Acyl carrier protein from Alphaproteobacteria sets an antibody a mixed chemical problem. The site has a greasy helical patch to cover, but lysines and arginines crowd one side of it and a glutamate lies close by. A binder has to bury its own nonpolar side chains there while giving those charges suitable partners. Proteins of this family carry growing acyl chains during fatty acid synthesis.

Target sequence: MDDEQFEKLVKVIRRTFAQPQLEISRHTTAADVPGWDSLSNLFLIMEIEASFGVSLSADELAQLPDMGALGDFIGSREPQ

The binder is an antibody Fv with a heavy chain (HC) and a light chain (LC), each numbered sequentially from its own first residue.

Starting binder sequences: VH: QVQLVQSGAEVKKPGSSVKVSCKASGGSISNYALSWVRQAPGQGLEWMGGIAPLFGLTNYAQKFQGRVTITADESTSTAYMELSSLRSEDTAVYYCARSRGLLPFGSNMYVWGQGTMVTVSS VL: QSVLTQPPSVSGAPGQRVTISCTGGNSNVIDDDFVHWYQQLPGAAPKLLIYGSNNRASGVPDRFSGSQSGTSASLAITGLQADDEADYYCQSGDIILKEAFFGGGTQLTVL

Predicted starting complex, target first:
Amino acid sequence: MDDEQFEKLVKVIRRTFAQPQLEISRHTTAADVPGWDSLSNLFLIMEIEASFGVSLSADELAQLPDMGALGDFIGSREPQ
Amino acid sequence: QVQLVQSGAEVKKPGSSVKVSCKASGGSISNYALSWVRQAPGQGLEWMGGIAPLFGLTNYAQKFQGRVTITADESTSTAYMELSSLRSEDTAVYYCARSRGLLPFGSNMYVWGQGTMVTVSS
Amino acid sequence: QSVLTQPPSVSGAPGQRVTISCTGGNSNVIDDDFVHWYQQLPGAAPKLLIYGSNNRASGVPDRFSGSQSGTSASLAITGLQADDEADYYCQSGDIILKEAFFGGGTQLTVL
Repeated sequence: MDDEQFEKLVKVIRRTFAQPQLEISRHTTAADVPGWDSLSNLFLIMEIEASFGVSLSADELAQLPDMGALGDFIGSREPQ
Repeated sequence: QVQLVQSGAEVKKPGSSVKVSCKASGGSISNYALSWVRQAPGQGLEWMGGIAPLFGLTNYAQKFQGRVTITADESTSTAYMELSSLRSEDTAVYYCARSRGLLPFGSNMYVWGQGTMVTVSS
Repeated sequence: QSVLTQPPSVSGAPGQRVTISCTGGNSNVIDDDFVHWYQQLPGAAPKLLIYGSNNRASGVPDRFSGSQSGTSASLAITGLQADDEADYYCQSGDIILKEAFFGGGTQLTVL
């Protein structure tokens, strides 16, 4: 996922958690984000679909170690 | 294809309330937010509020807080918007729109109802 | 005053390019969130054109495009056609207030 698309993913995460100044890098993990739980997972999955047109399951999200991996997953599935 | 069908036009007196319905066909309302947007004659679009039906979560525009109530009945796939203490400036077409995402204020509004004309006159 | 500012009108000749701007004074609305664009033909409900600032909705021709930079977003229409004559709205959200906002709308005239 290029830098422009990753910035878009950062906006999705900030929007989901209502934290416009949250620092996100490709190495950021779920543990690094305060308030990340199973409910916010569901909101994030749906916000990713809304912004990228990409569906992912909770199990798929759980397999991804960091935001860089999440970005690569989204990029591989993004509709043309 | 999801389609949103709204209730018919209404004529109301000042001080009364109106309740507009929005029925989804061809899909569930559970996994998406739904917004209510109005448009006064010759004016722009104005977001009133939205609901995430799965959780019963609502957000309202500050301008309408205290006068607007948005509800959903998942068993009938129908959302409702009720506006109370009507005034002449509430004369408008009222749209429901399905948004992507689960946040009540929505994201992009990709399906729109046909609109419901509400006229407030004495 | 609308939170999102659009020019009230723009015009262009058939075949030309026009742009419609959408600017926010509040960074939470444009800088912190995405911008979506809608077309409203006379007498019709709005229709989604552009979502997520730069993605075309299904069935929208590629002569419609969107972009976003800082506190500003833009809708570009190339190869203008008579049936592009419509009102155009930008929409974004304030993620702190948890509200959506529409721009004031732009009337496009094809001359």

Every structure, contact and binding outcome below was computed by a model, and none was measured. In the starting model, HC F55, L102 and L103 covered target L39, L42, F43 and M46, while LC D33 formed a salt bridge with target R15. Each round was compared with the parent sequence, meaning the best design up to that point.

## Round 1: HC L103Y

When L103Y was introduced into the parent sequence, in CDR-H3, predicted binding to the target weakened. L103 had lain against target R15, F43 and E47. Y103 kept R15, adding a hydrogen bond to its backbone, but lost F43 and E47, and neighboring HC L102 gave up L42 and M46. A likely reason is that the larger, polar-tipped tyrosine suited this greasy spot less well than leucine. The parent sequence stayed as it was.

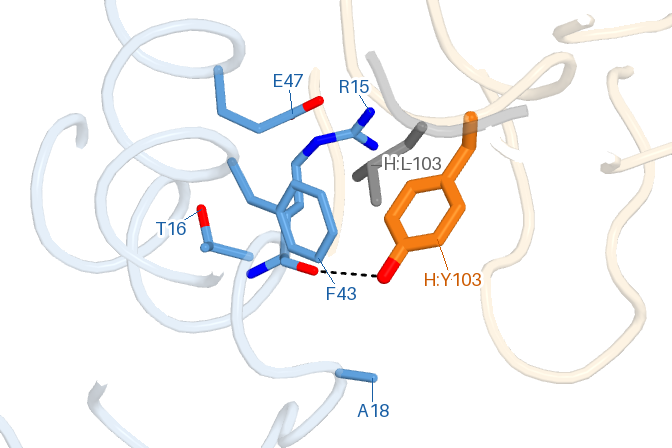
HC L103Y with target residues R15, T16, A18, F43 and E47; the old side chain is gray, the new one orange and the target blue. In every panel, a dashed line is a polar contact in that particular model; the text counts only contacts that most of the models share.

## Round 2: HC N31D + HC S99G + HC L103I + LC D31E

Following N31D in CDR-H1, S99G and L103I in CDR-H3, and D31E in CDR-L1, the binder was predicted to bind the target less tightly. I103 kept all of leucine's contacts and added a backbone hydrogen bond to target E47. HC residue 99 touched nothing before or after, and the two residues numbered 31 stayed at the margins, near M46 (HC) and K11 (LC). LC D33 lost its packing against R15, which may have contributed, but four changes came together and none can be blamed alone. The parent sequence was kept.

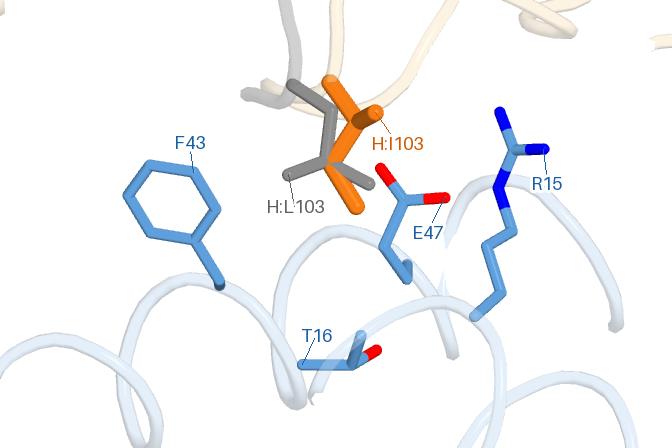
HC L103I, one of the four changes, with target residues R15, T16, F43 and E47.

## Round 3: LC D31L

If we introduce D31L in CDR-L1, what we will see is steady predicted binding. D31 had only grazed target K11, and L31 did the same. Swapping an acid for a nonpolar side chain beside a lysine might be expected to cost something, but the contact was probably too slight for charge to matter. The change was not carried forward.

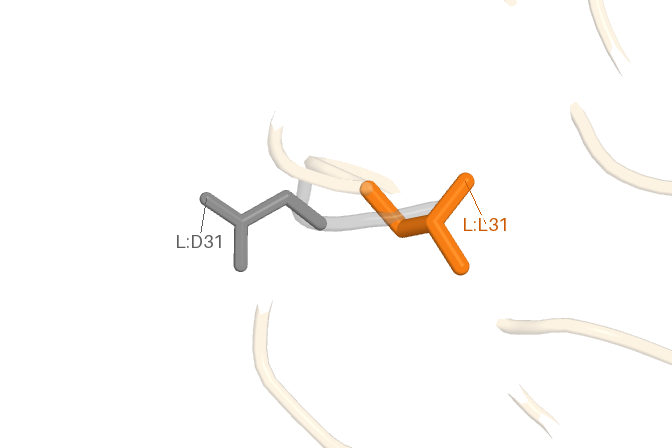
LC D31L, with no target residue close enough to be drawn.

## Round 4: HC R100L + HC L103I + LC D31E + LC N55V

Our calculations indicated that R100L and L103I in CDR-H3, D31E in CDR-L1 and N55V in CDR-L2 together favored complex formation with the target. L100 held the same place against target A50 that R100 had, without the positive charge. I103 again matched leucine's contacts and added a backbone hydrogen bond to E47. N55 had only brushed K8 and S51, whereas V55 settled against F52, a nonpolar pairing that plausibly helped. The gain belongs to the set, since no change was tested alone. All four were carried into the new parent sequence.

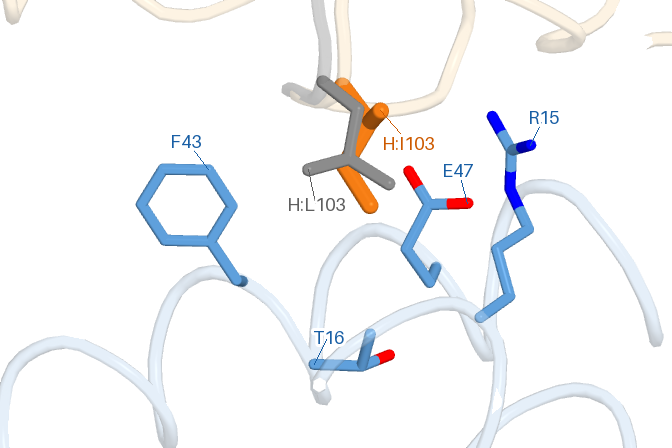
HC L103I, one of the four changes, with target residues R15, T16, F43 and E47.

## Round 5: HC L100W + HC G101P + LC Y51V + LC V55I

L100W and G101P in CDR-H3, Y51V in the light-chain framework and V55I in CDR-L2 appeared, in the model, to impair binding to the target severely. In the parent, L100 lay on target A50, Y51 on A50 and G53, and V55 on F52, with G101 close to M46, E47 and A50. The model could not place the changed residues reliably, so their new contacts cannot be read. Tryptophan's bulk and proline's rigidity may both have disturbed the loop, but the four changes cannot be separated. The parent sequence stood.

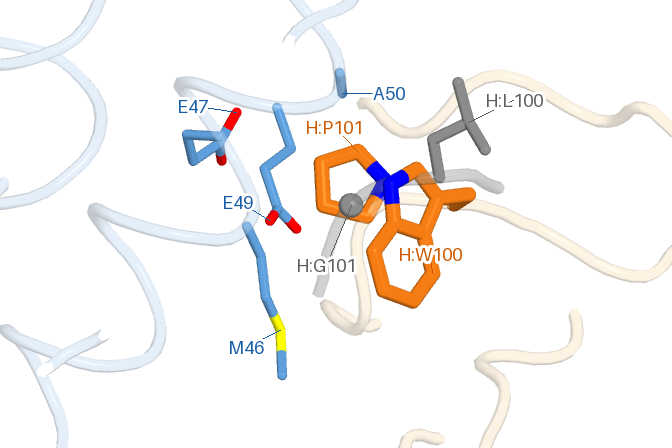
HC L100W and G101P with target residues M46, E47, E49 and A50.

## Round 6: HC Y32R

Y32R in CDR-H1 vs. the parent sequence (predicted binding): a tie. Y32 had rested against target M46, and R32 did too. Arginine's long aliphatic stretch can cover a methionine much as an aromatic ring can, which may be why nothing was lost. The parent sequence kept its tyrosine.

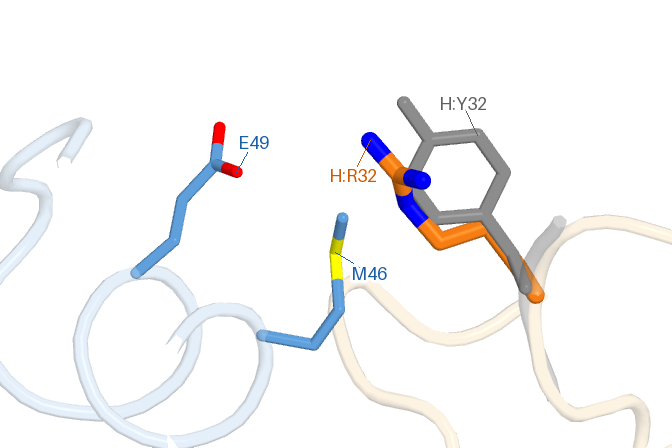
HC Y32R with target residues M46 and E49.

## Round 7: HC S107N

When S107N was introduced into the parent sequence, in CDR-H3, predicted binding to the target improved. The S107 side chain had hydrogen-bonded to target R15; N107 bonded to E47 instead. Elsewhere, LC F34 came to rest on R15. Asparagine's longer, amide-bearing side chain was perhaps better able to serve the glutamate. N107 joined the parent sequence.

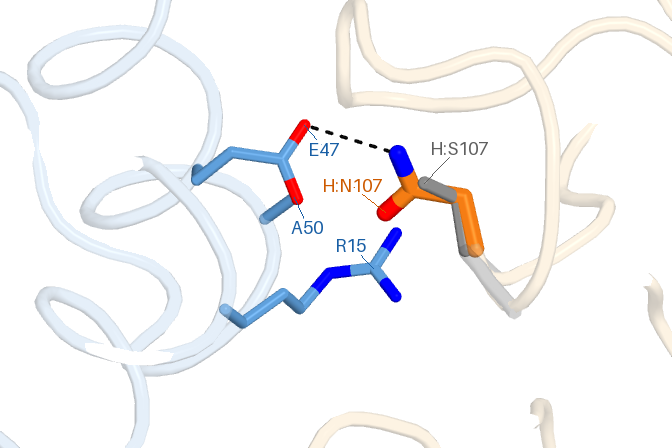
HC S107N with target residues R15, E47 and A50.

## Round 8: LC F34L

Following F34L in CDR-L1, the binder was predicted to bind the target more tightly. F34 had spread over target K8, K11, V12, R15 and S51, while L34 kept only K8. LC D33 also lost its backbone hydrogen bond to K11 and its packing on R15, though not its salt bridge, and LC Q68 lost a hydrogen bond to K11. The one gain was a hydrogen bond from LC N54 to Q5. The contacts, mostly losses, do not explain the improvement. L34 was carried forward.

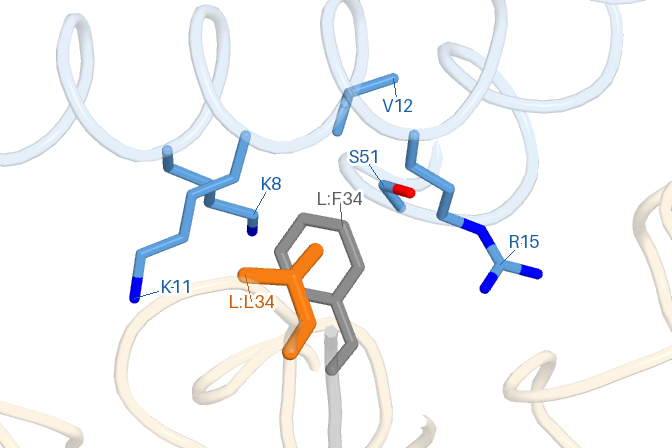
LC F34L with target residues K8, K11, V12, R15 and S51.

## Round 9: LC D32E

If we introduce D32E in CDR-L1, what we will see is, again by prediction, steady binding. D32 sat at the edge of the interface near target K11; E32 stayed near K11 and also reached P20, and LC L34 gained contact with K11. The charge was unchanged and the contacts were slight, which probably accounts for the flat result. D32 remained in the parent sequence.

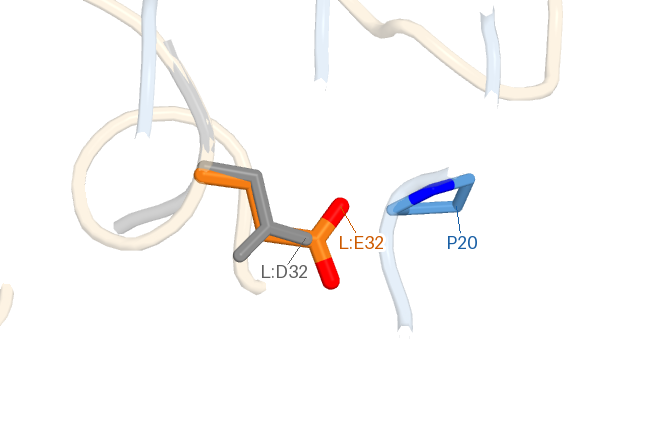
LC D32E with target residue P20.

## Round 10: HC N108P

Our calculations indicated that N108P in CDR-H3 was neutral toward complex formation with the target. The N108 side chain had hydrogen-bonded to the backbone of target A50. Proline's side chain cannot do this, and P108 merely came near A50. HC N107 picked up a hydrogen bond to R15, which may have offset the loss. N108 was retained.

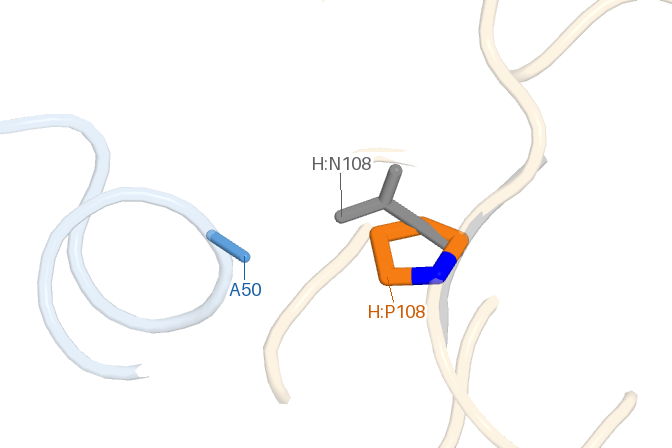
HC N108P with target residue A50.

## Round 11: LC K98G

K98G in CDR-L3 appeared, in the model, to impair binding to the target. Neither K98 nor G98 touched the target, and the only listed difference was a gained hydrogen bond from HC N107 to R15. The contacts therefore do not explain the loss. Glycine's extra flexibility may have loosened the loop, but that is conjecture. K98 stayed.

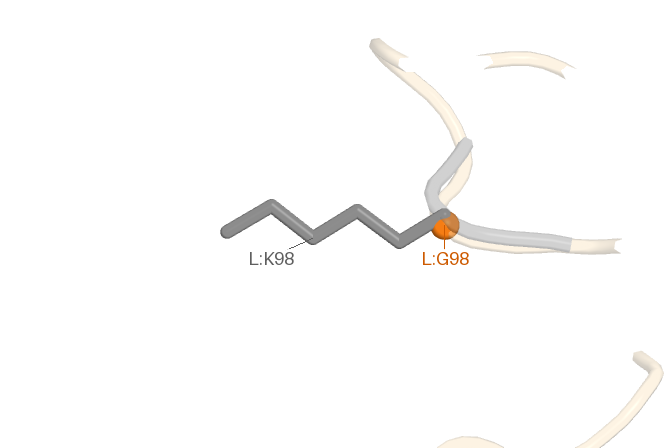
LC K98G, with no target residue close enough to be drawn.

## Round 12: LC G93D

G93D in CDR-L3 vs. the parent sequence (predicted binding): a large advantage to the parent. G93 had made no contact, and D93 formed a salt bridge with target R15. Meanwhile HC I103 lost its packing on F43 and its backbone hydrogen bond to E47, and HC F105 lost its backbone hydrogen bond to R15. The new charge pair apparently did not repay those losses. G93 was kept.

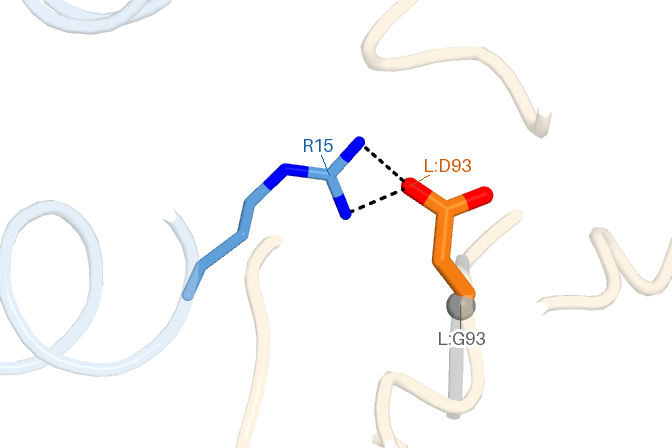
LC G93D with target residue R15.

## Round 13: HC L57I

When L57I was introduced into the parent sequence, in CDR-H2, predicted binding to the target was left essentially unchanged. L57 had made no contact, and I57 only skimmed target F43. The two side chains are alike in size and greasiness, so a small effect is unsurprising. L57 stayed in place.

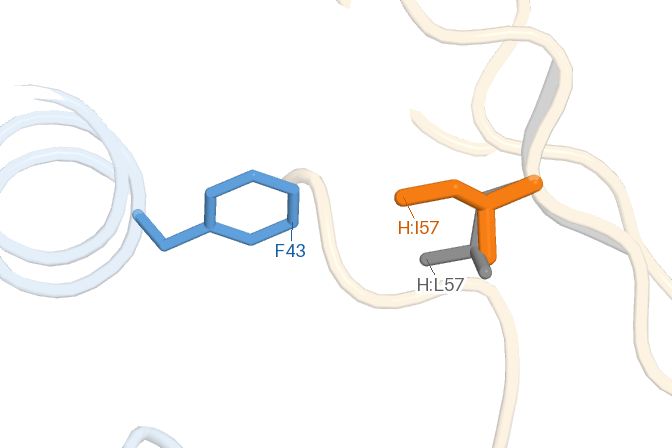
HC L57I with target residue F43.

## Round 14: HC F55V + HC F105E + LC G52Q + LC V55Q

Following F55V in CDR-H2, F105E in CDR-H3, and G52Q and V55Q in CDR-L2, the binder was predicted to bind the target far less tightly. F55 had covered target L39, L42 and F43, but the smaller V55 on the heavy chain reached only F43. E105 lost the backbone hydrogen bond to R15. On the light chain, Q52 kept its backbone hydrogen bond to K8 and added S51, while Q55 gave up F52. Lost nonpolar cover is a reasonable suspect, though the changes were not separated. None was adopted.

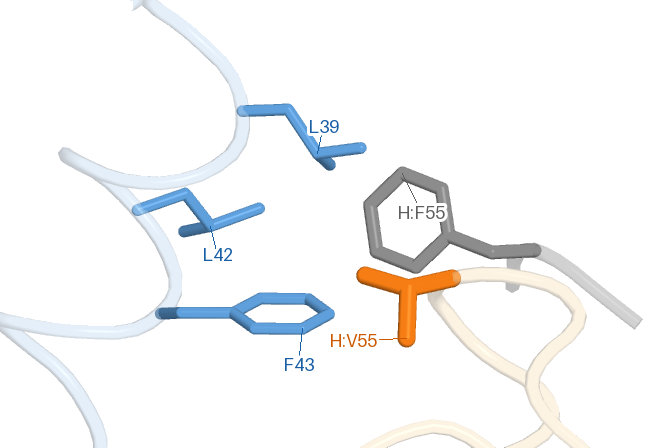
HC F55V, one of the four changes, with target residues L39, L42 and F43.

## Round 15: LC D33G

If we introduce D33G in CDR-L1, what we will see is much looser predicted binding. D33 had formed a salt bridge with target R15. G33, with no side chain to offer, made only a backbone hydrogen bond to K11. HC L102 also lost L42. Losing the sole acid paired with R15 is the likeliest cause. D33 was retained.

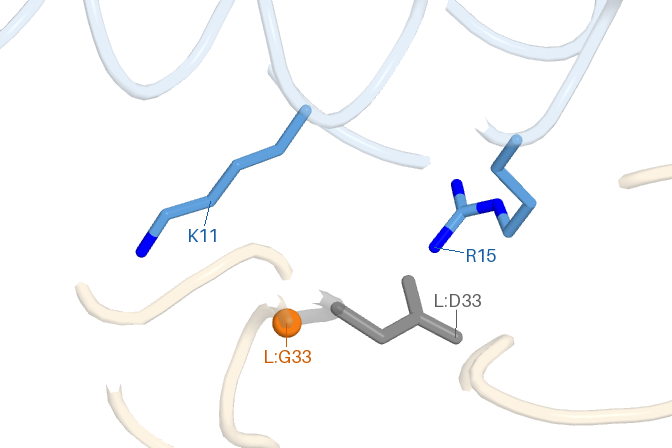
LC D33G with target residues K11 and R15.

## What this target wants from a binder

The best design overall was the parent sequence left by round 8, carrying HC R100L, L103I and S107N with LC D31E, F34L and N55V. It was predicted to bind far better than the start.

Final binder sequences: VH: QVQLVQSGAEVKKPGSSVKVSCKASGGSISNYALSWVRQAPGQGLEWMGGIAPLFGLTNYAQKFQGRVTITADESTSTAYMELSSLRSEDTAVYYCARSLGLIPFGNNMYVWGQGTMVTVSS VL: QSVLTQPPSVSGAPGQRVTISCTGGNSNVIEDDLVHWYQQLPGAAPKLLIYGSNVRASGVPDRFSGSQSGTSASLAITGLQADDEADYYCQSGDIILKEAFFGGGTQLTVL

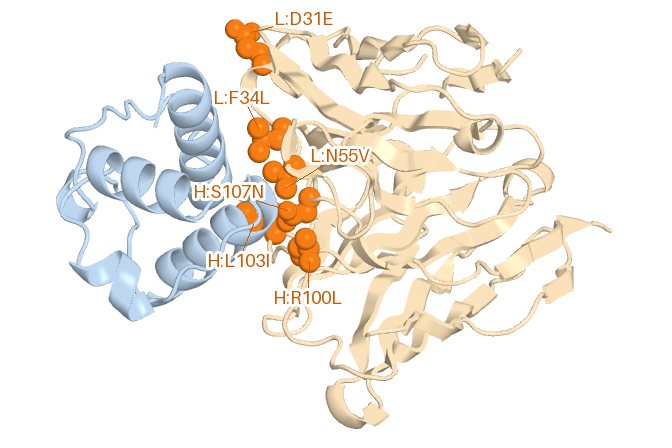
The whole final complex, with the target pale blue, the binder pale orange and the side chains that differ from the start shown as orange spheres.

The predictions favor a nonpolar core on the heavy chain. F55 and L102 cover L39, L42, F43 and M46, and residue 103 should be aliphatic: tyrosine was worse there, while isoleucine appeared in both a losing and a winning set. Leucine at HC 100 and valine at LC 55 came in with a winning set, so their separate worth is unproven, as is the harm of tryptophan or glutamine in their places.

Around that core, the clearest polar need is an acid at LC 33 for R15. Asparagine at HC 107, bonded to E47, was favored over serine, and leucine at LC 34 over phenylalanine, for reasons the contacts leave open. HC 32, 57 and 108 and LC 32 tolerated the single changes tried, as did LC 31 before the later changes were made.

What to avoid, on these predictions, is an added acid at LC 93, even though it reaches R15, and glycine in place of LC K98. Shrinking HC F55 also looks risky, though it was tested only alongside other changes.